User: The target is a serine kinase from Treponema, and the binder is a nanobody. Residues are numbered sequentially along each chain shown.

Target sequence: MILYIVGHLHILYDDVEDIKFLGIFSTKEKAKKAIQMLSKQPGFKDFPKIIDDNDIETDVIQGFYITKVVVDEIAEWKEGFTTVKWKE
Starting nanobody sequence: QVQLVESGGGLVQAGGSLRLSCAASGIALRINTVAWYRQDPGKQRALVARIKISGSTEYDDSVKGRFTISRDNAKNTVHLQMNSLKPEDTAVYYCNALNLLIGVNYWGQGTQVTVSS

Computed backbone of the complex, before any changes:
């Protein structure tokens, strides 16, 4: 099962990347409808482009992002991790 | 299916140059923070160069002025231009992409760079 996470990237002064989590949607169409609503709001209306994971032809980087996730799958860290401990 | 494939490694004499490439499929690199890491035998991977979504770059001090990271969004590739190579640059180099919205890292298989004195 695939879900769609919507976010928005706005780049502040000094190249600070401001990423907003906007929601999780069951279909890409529902994600796009939510973006259509949000794109009319202050801030978002100035950067309303939908930037898809597979859309490599646009130079626009500020706007809405849709990322796919797979339900019930481990995304990363399948082999675990090691913590480096510091001695006082 | 996300896949990162590195290329351009090999054997080169000290003072020479190499250009590493990282080709991505299943993700758009322009919407990820992309980096090159190196790994020496028995050590953890270490950051060499990073390029943010904004295009801003950062480098490890040991490679500043010699290496340049760049991104070609139209080809969905990232490059590391390695100039004035030294024997201590010998390592396996890995491409990394970080999706900042979900916090997931993607890694390539690595490409060997060997610099002879």
């Amino acid at each position: 099962m695939i879900l769609y996470i919507v976010g928005h990237l706005h780049i502040l002064y000094d190249d600070v990347e401001d990423i907003k989590f906007l929601g999780i949607f069951s279909t890409k169409e529902k994600a796009k409808k939510a973006i259509q609503m949000l794109s009319k709001q202050p801030g978002f209306k100035d950067f309303p482009k939908i930037i898809d994971d597979n859309d490599i032809e646009t130079d626009v980087i500020q706007g809405f992002y849709i990322t796919k996730v797979v339900v019930d799958e481990i995304a990363e860290w399948k082999e675990g991790f090691t913590t480096v401990k510091w001695k006082e | 299916q996300v896949q990162l494939v590195e290329s351009g490694g090999g054997l080169v004499q000290a003072g020479g140059s190499l250009r590493l490439s990282c080709a991505a499929s299943g993700i758009a690199l322009r919407i990820n923070t992309v980096a090159w890491y190196r790994q020496d035998p028995g050590k953890q991977r270490a950051l060499v160069a990073r390029i943010k979504i904004s295009g801003s770059t950062e480098y490890d001090d040991s490679v500043k002025g010699r290496f340049t990271i760049s991104r070609d969004n139209a080809k969905n590739t990232v490059h590391l231009q390695m100039n004035s190579l030294k024997p201590e640059d010998t390592a396996v180099y890995y491409c990394n992409a970080l999706n900042l919205l979900i916090g997931v890292n993607y890694w390539g298989q690595g490409t060997q760079v060997t610099v002879s004195s």

Structures and binding effects alike come from computation, with an interface score standing in for any experiment.

User: Round one is L100→R, in CDR3. L100 rests against the target's I19. Real talk, is this substitution bad news for binding?

Expert: No, good news: binding is predicted to rise, and L100→R becomes the current lead. In the model, R100 keeps the contact with the target's I19 and adds a salt bridge to its E17. The likely reason is charge, since a positive side chain now meets a negative one.

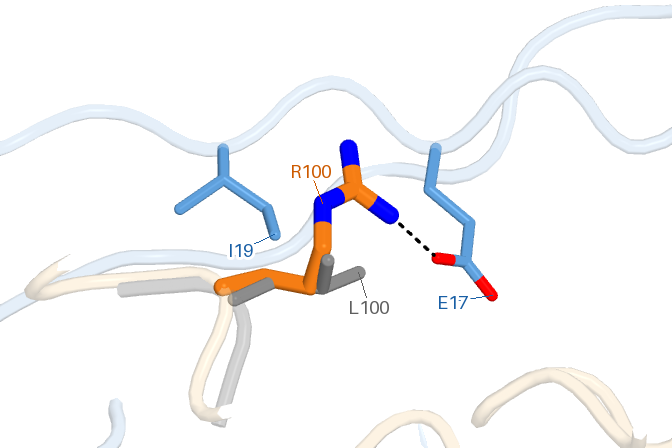
Close-up of L100→R beside target residues E17 and I19, with the old side chain gray, the new one orange and the target blue. The close-ups each come from a single predicted structure, whose polar contacts are dashed; the text follows the consensus of the predictions, so the two can differ.

User: Next is V104→A, also in CDR3, where V104 touches the target's A75. Does it leave the binder's affinity intact?

Expert: No, predicted affinity drops sharply, so the current lead stays. The model can't place this variant with confidence, so there are no new contacts to trust. Alanine offers less hydrophobic surface than valine, which may contribute, though that alone hardly accounts for so large a fall.

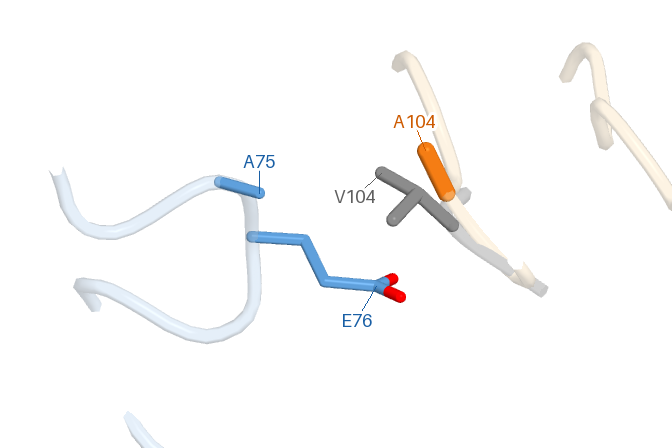
Close-up of V104→A near target residues A75 and E76.

User: Now S54→V in CDR2. S54 touches the target's I11, and its backbone hydrogen-bonds to E17. How would the substitution change the binder's engagement with the target?

Expert: It leaves predicted engagement about unchanged, and the lead stands. V54 keeps the backbone bond and the I11 contact, and also reaches the target's D15 and E17. Meanwhile the binder's S56 loses its hydrogen bond and contact with D15. Gain and loss may roughly cancel.

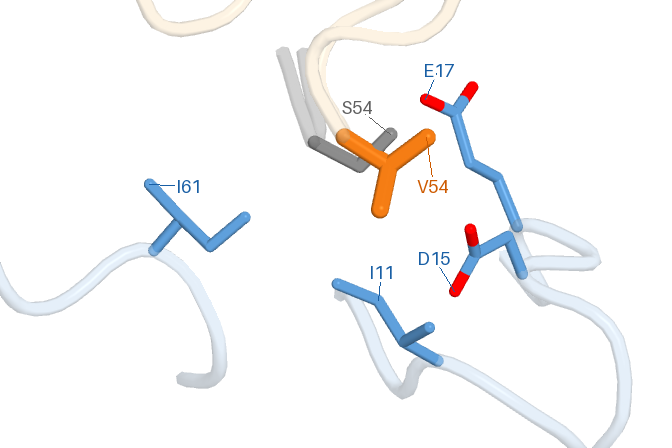
Close-up of S54→V with target residues I11, D15, E17 and I61.

User: Then S56→T, in the same loop. S56 hydrogen-bonds to the target's D15 and sits against it. Is this variant worth pursuing for binding?

Expert: Not for binding; it's predicted to be about the same, and it isn't adopted. T56 keeps the hydrogen bond to D15 but loses the closer contact. Threonine carries a hydroxyl just as serine does, which probably explains the tolerance.

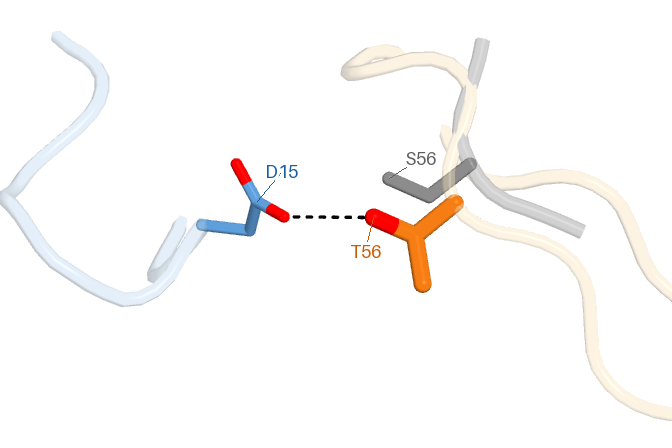
Close-up of S56→T beside target residue D15.

User: What about N105→K, near the end of CDR3? N105 touches the target's E76 and hydrogen-bonds to it through both side chain and backbone. Is that bad news?

Expert: Yes, binding is predicted to suffer, and N105 stays. Only the backbone bond to E76 survives. Lysine's positive charge looks suited to glutamate, but the model shows no salt bridge, so the lost side-chain bond is the likelier story.

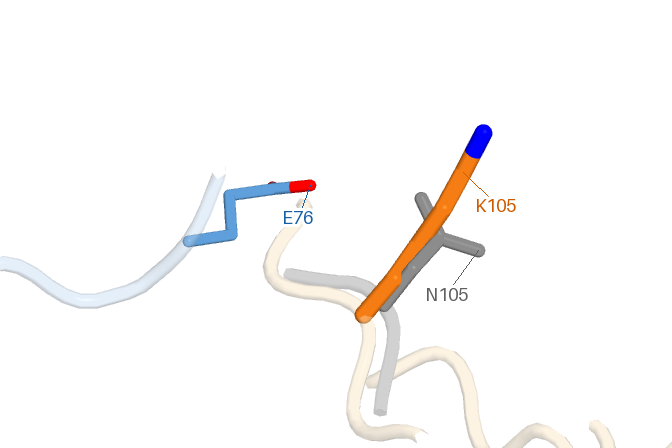
Close-up of N105→K beside target residue E76.

User: Round six pairs A28→W/N99→F. A28, in CDR1, touches the target's D53; N99, in CDR3, hydrogen-bonds to T67. Does the pair leave affinity intact?

Expert: No, modelled affinity drops, and neither substitution is kept. W28 spreads over the target's I51, D52 and D53, while F99 touches T67 without the hydrogen bond. R30 gains a bond to the backbone of V60 and V104 reaches E76, but S56 loses its contact with D15 and I102 its contact with V69. Phenylalanine can't replace asparagine's polar bond, which may matter, but the pair doesn't show which change costs more.

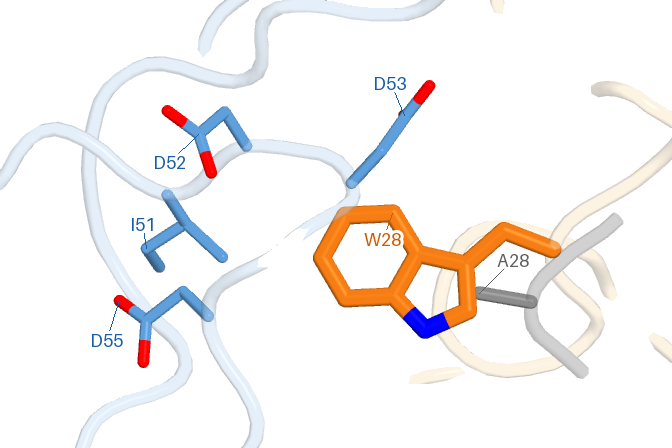
Close-up of A28→W among target residues I51, D52, D53 and D55.

User: Another pair: I31→T/I102→D. I31, in CDR1, sits against the target's Y65; I102, in CDR3, against I5 and V69. How would engagement change?

Expert: It weakens greatly, by prediction, and the lead is unchanged. T31 keeps Y65 and gains a hydrogen bond to D53, but D102 touches only T67. R30 also bonds to the backbone of V60, and L101 trades the target's F21 for Y65. A charged aspartate probably suits the hydrophobic I5 and V69 poorly, though the two substitutions aren't separated.

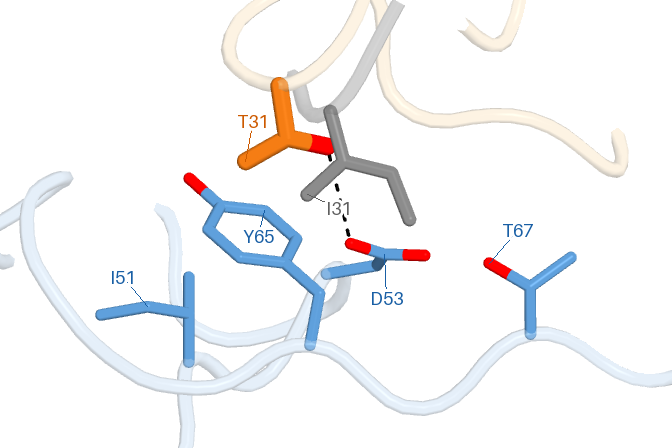
Close-up of I31→T with target residues I51, D53, Y65 and T67.

User: Consider L29→F, in CDR1. L29 has no lasting contact with the target. Is this variant worth pursuing?

Expert: Yes, it's predicted to bind better, and L29→F joins L100→R in the current lead. Yet F29 has no lasting target contact either, so the contacts don't explain the gain.

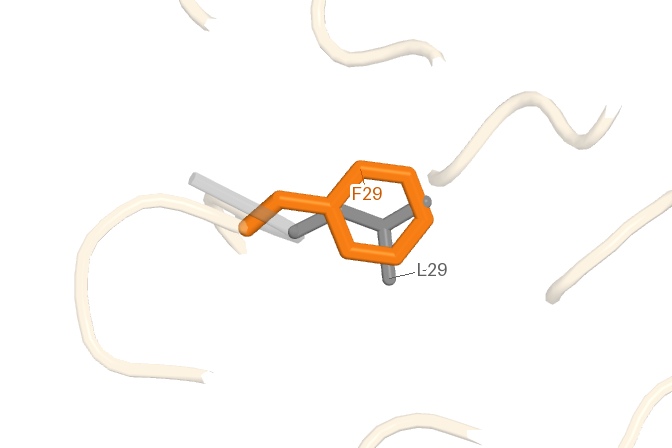
Close-up of L29→F, with no target residue near enough to be drawn.

User: Back to CDR3 with N99→H. In this lead, N99 only grazes the target's T67. Real talk, is histidine bad news here?

Expert: No, it's neutral news: predicted binding is about the same, and N99 remains. H99 touches T67 and hydrogen-bonds to it, R30 bonds to the backbone of T58, and S54 meets I11. Why these extra contacts bring no benefit isn't clear from the model.

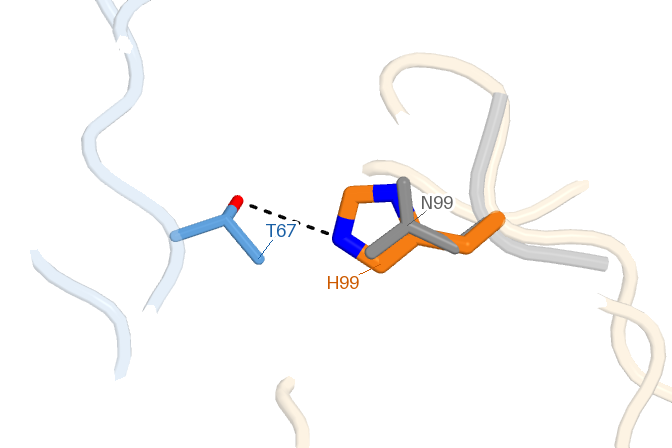
Close-up of N99→H beside target residue T67.

User: Next, K52→R/N105→D. K52, in CDR2, hydrogen-bonds to the backbone of the target's D15 and touches E17. N105 still holds E76 through side chain and backbone. Does affinity survive?

Expert: No, it's expected to drop sharply, and both original residues stay. R52 has only marginal contact with D15 and E17. D105 keeps the backbone bond but brings a negative charge close to negative E76, and repulsion there is a likely contributor. How much each substitution costs remains open.

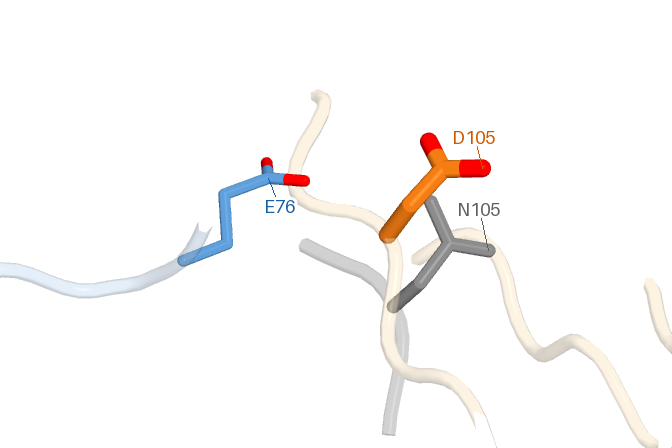
Close-up of N105→D beside target residue E76.

User: Now S54→A. S54's backbone bond to the target's E17 is its main contact in this lead. How does engagement change?

Expert: It's predicted to stay about the same, so S54 is retained. A54 keeps that backbone bond and touches the target's I11 and D15, while K52 loses its bond to the backbone of D15. The preserved backbone bond may be why losing the hydroxyl is tolerated.

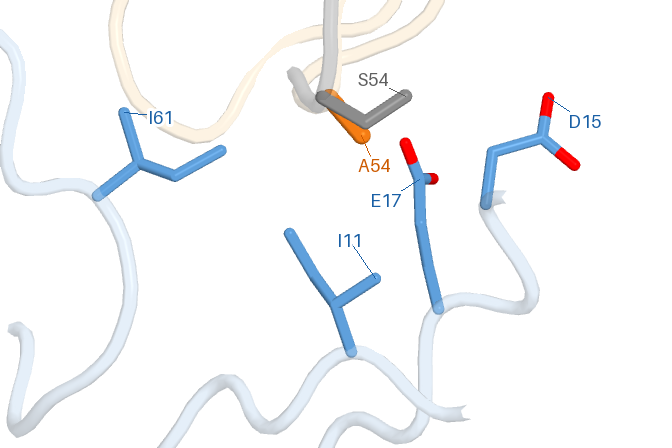
Close-up of S54→A with target residues I11, D15, E17 and I61.

User: Then A28→S. A28 touches the target's D53. Is the variant worth pursuing for binding?

Expert: Yes, it's predicted to bind better, and A28→S is carried forward with L29→F and L100→R. S28 hydrogen-bonds to D53. A small polar side chain plausibly suits that acidic residue better than alanine does.

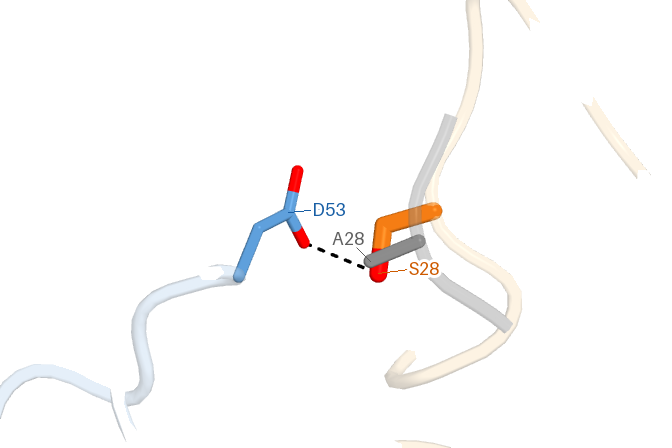
Close-up of A28→S beside target residue D53.

User: What of N99→G? N99 hydrogen-bonds to the target's T67 in this lead. Is that bad news for binding?

Expert: Yes, binding is predicted to suffer badly, and N99 stays. The model finds no placement it can trust, so new contacts can't be read. Glycine has no side chain to make the T67 bond, which probably contributes.

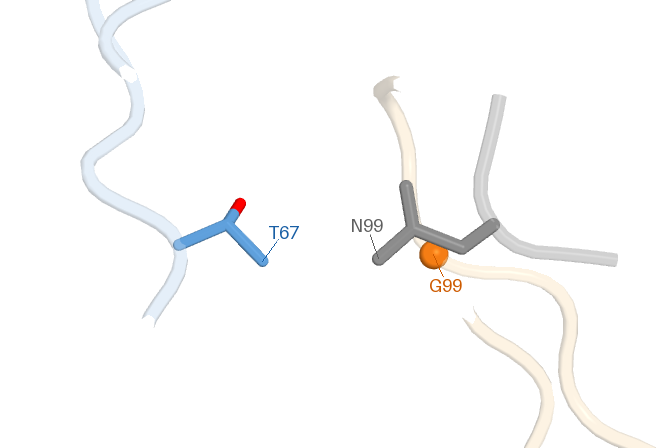
Close-up of N99→G beside target residue T67.

User: R30→K, in CDR1, swaps one positive residue for another. R30 hydrogen-bonds to the backbone of the target's D52 and D55. Does affinity stay intact?

Expert: Yes, predicted affinity is essentially intact, and the lead keeps R30. K30 bonds to the backbone of I51 instead and touches I51 and D52, while L101 loses contact with T67. The shared positive charge likely lets either residue serve beside this acidic loop.

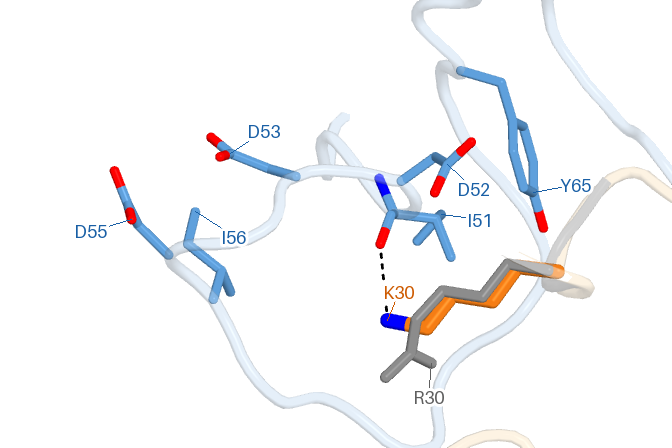
Close-up of R30→K among target residues I51, D52, D53, D55, I56 and Y65.

User: Now I53→V/L101→I. I53, in CDR2, touches the target's L9 and E17, with a backbone bond to E17. L101, in CDR3, touches I5, V6, G7, F21 and T67. How would engagement change?

Expert: It's predicted to weaken, so neither is adopted. V53 keeps L9 and the backbone bond but loses its side-chain contact with E17. I101 keeps G7 and T67 and gains Y65, but gives up I5, V6 and F21. All four side chains are hydrophobic, so size and shape probably matter, though the pair can't say at which position.

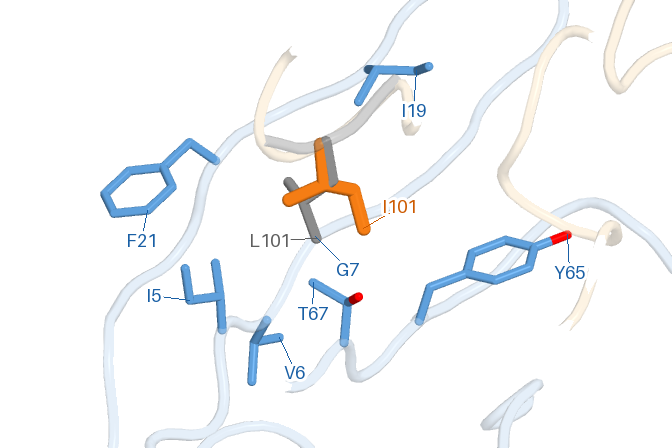
Close-up of L101→I among target residues I5, V6, G7, I19, F21, Y65 and T67.

User: Consider S28→A/I31→H, which undoes the serine at 28. S28 hydrogen-bonds to the target's D53, and I31 touches Y65. Is the variant worth pursuing?

Expert: No, it's predicted to bind far worse, and S28 and I31 stay. A28 has no lasting contact, while H31 touches I51, D52 and Y65. L101 swaps T67 for I19, and K52 loses its bond to the backbone of D15. Losing the S28 bond may contribute, but the pair hides each share.

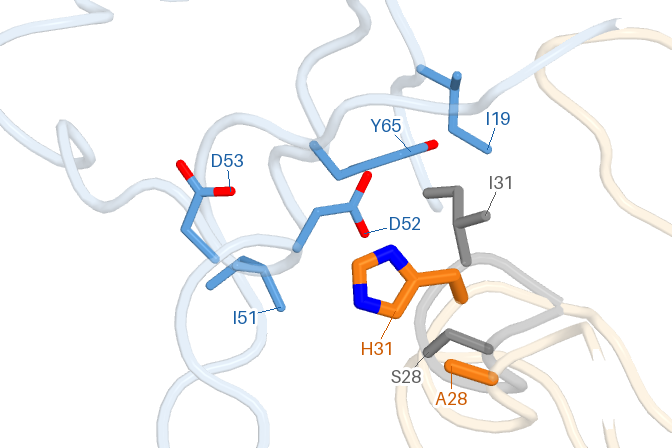
Close-up of S28→A/I31→H with target residues I19, I51, D52, D53 and Y65.

User: And I31→Y/S56→D? I31 touches the target's Y65; S56 hydrogen-bonds to D15. Real talk, is this bad news?

Expert: Yes, binding is predicted to suffer heavily, and the lead holds. Y31 still touches Y65, but D56 has no lasting contact. R30 gains I51, K52 loses its bond to the backbone of D15, and L101 loses T67. Repulsion between D56 and the target's D15 is a plausible cause, though not an isolated one.

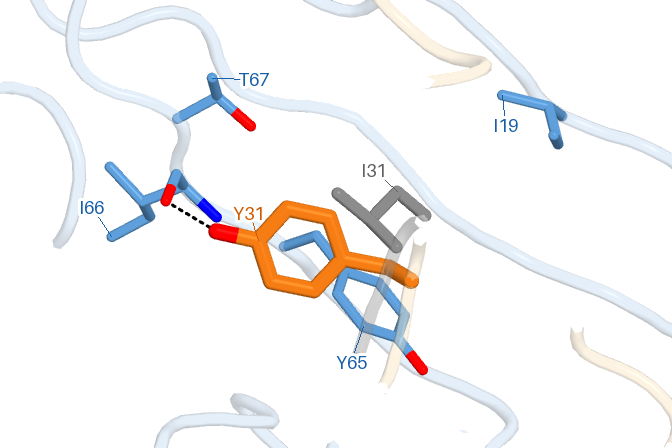
Close-up of I31→Y with target residues I19, Y65, I66 and T67.

User: Next comes I27→A/S54→T. I27, in CDR1, has no lasting target contact. S54 hydrogen-bonds to the target's E17 through both side chain and backbone. Does affinity stay intact?

Expert: No, affinity is predicted to increase, and both substitutions enter the lead. T54 touches the target's I11, D15, E17 and I61, hydrogen-bonds to D15 and keeps its backbone bond to E17. K52 gains a salt bridge with D15, while L101 loses T67. A27 still has no lasting contact. Threonine's added methyl group plausibly helps it reach more of the surface, but I27→A isn't tested alone, so the credit stays shared.

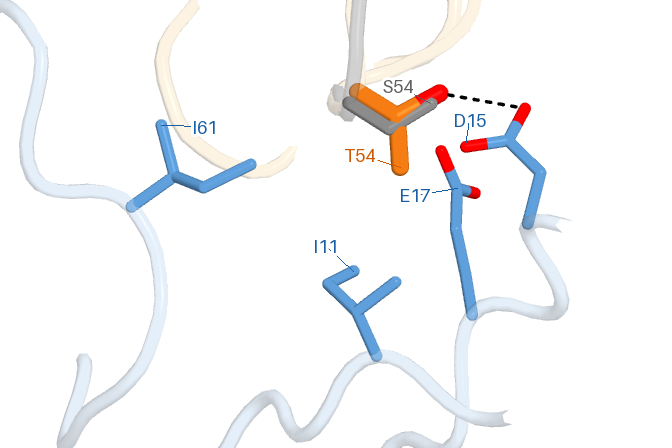
Close-up of S54→T among target residues I11, D15, E17 and I61.

User: Where does that leave the sequence, and what does this target want from a binder?

Expert: The overall best carries I27→A, A28→S, L29→F, S54→T and L100→R, and is predicted to bind far better than the start.

Final nanobody sequence: QVQLVESGGGLVQAGGSLRLSCAASGASFRINTVAWYRQDPGKQRALVARIKITGSTEYDDSVKGRFTISRDNAKNTVHLQMNSLKPEDTAVYYCNALNRLIGVNYWGQGTQVTVSS

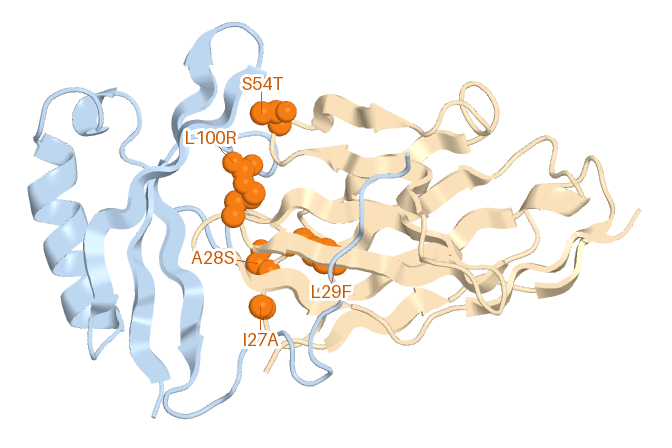
The whole final complex, target pale blue and binder pale orange, with the side chains that differ from the start as orange spheres.

The predictions favor matching two kinds of surface. For the target's hydrophobic patch around I5, G7, F21 and V69, keep L101 and I102. I53 covers L9, I31 meets Y65, and V104 meets A75. Trimming V104 costs a lot by itself; changes at the other four appear only in losing pairs, so their individual importance is less certain.

For the acidic stretch at D15 and E17, favor positive or hydroxyl-bearing side chains: R100 for E17, K52 for both, and S or T at 56 for D15. Position 54 accepts S, A or V about equally, with T favored, at least alongside I27→A.

At E76, keep N105: lysine does worse, and aspartate falls in a poor pair. At T67, position 99 seems to want a polar side chain: N or H serves, while glycine does badly. Beside the acidic loop, R or K works at 30. Serine is favored at 28, although its D53 bond is not among the final model's steady contacts. F29 helps for reasons the contacts don't reveal.

Above all, avoid adding negative charge near D15, E17 or E76, or placing it against the hydrophobic patch. The variants that do so all fare far worse by prediction, though each carries a second substitution too.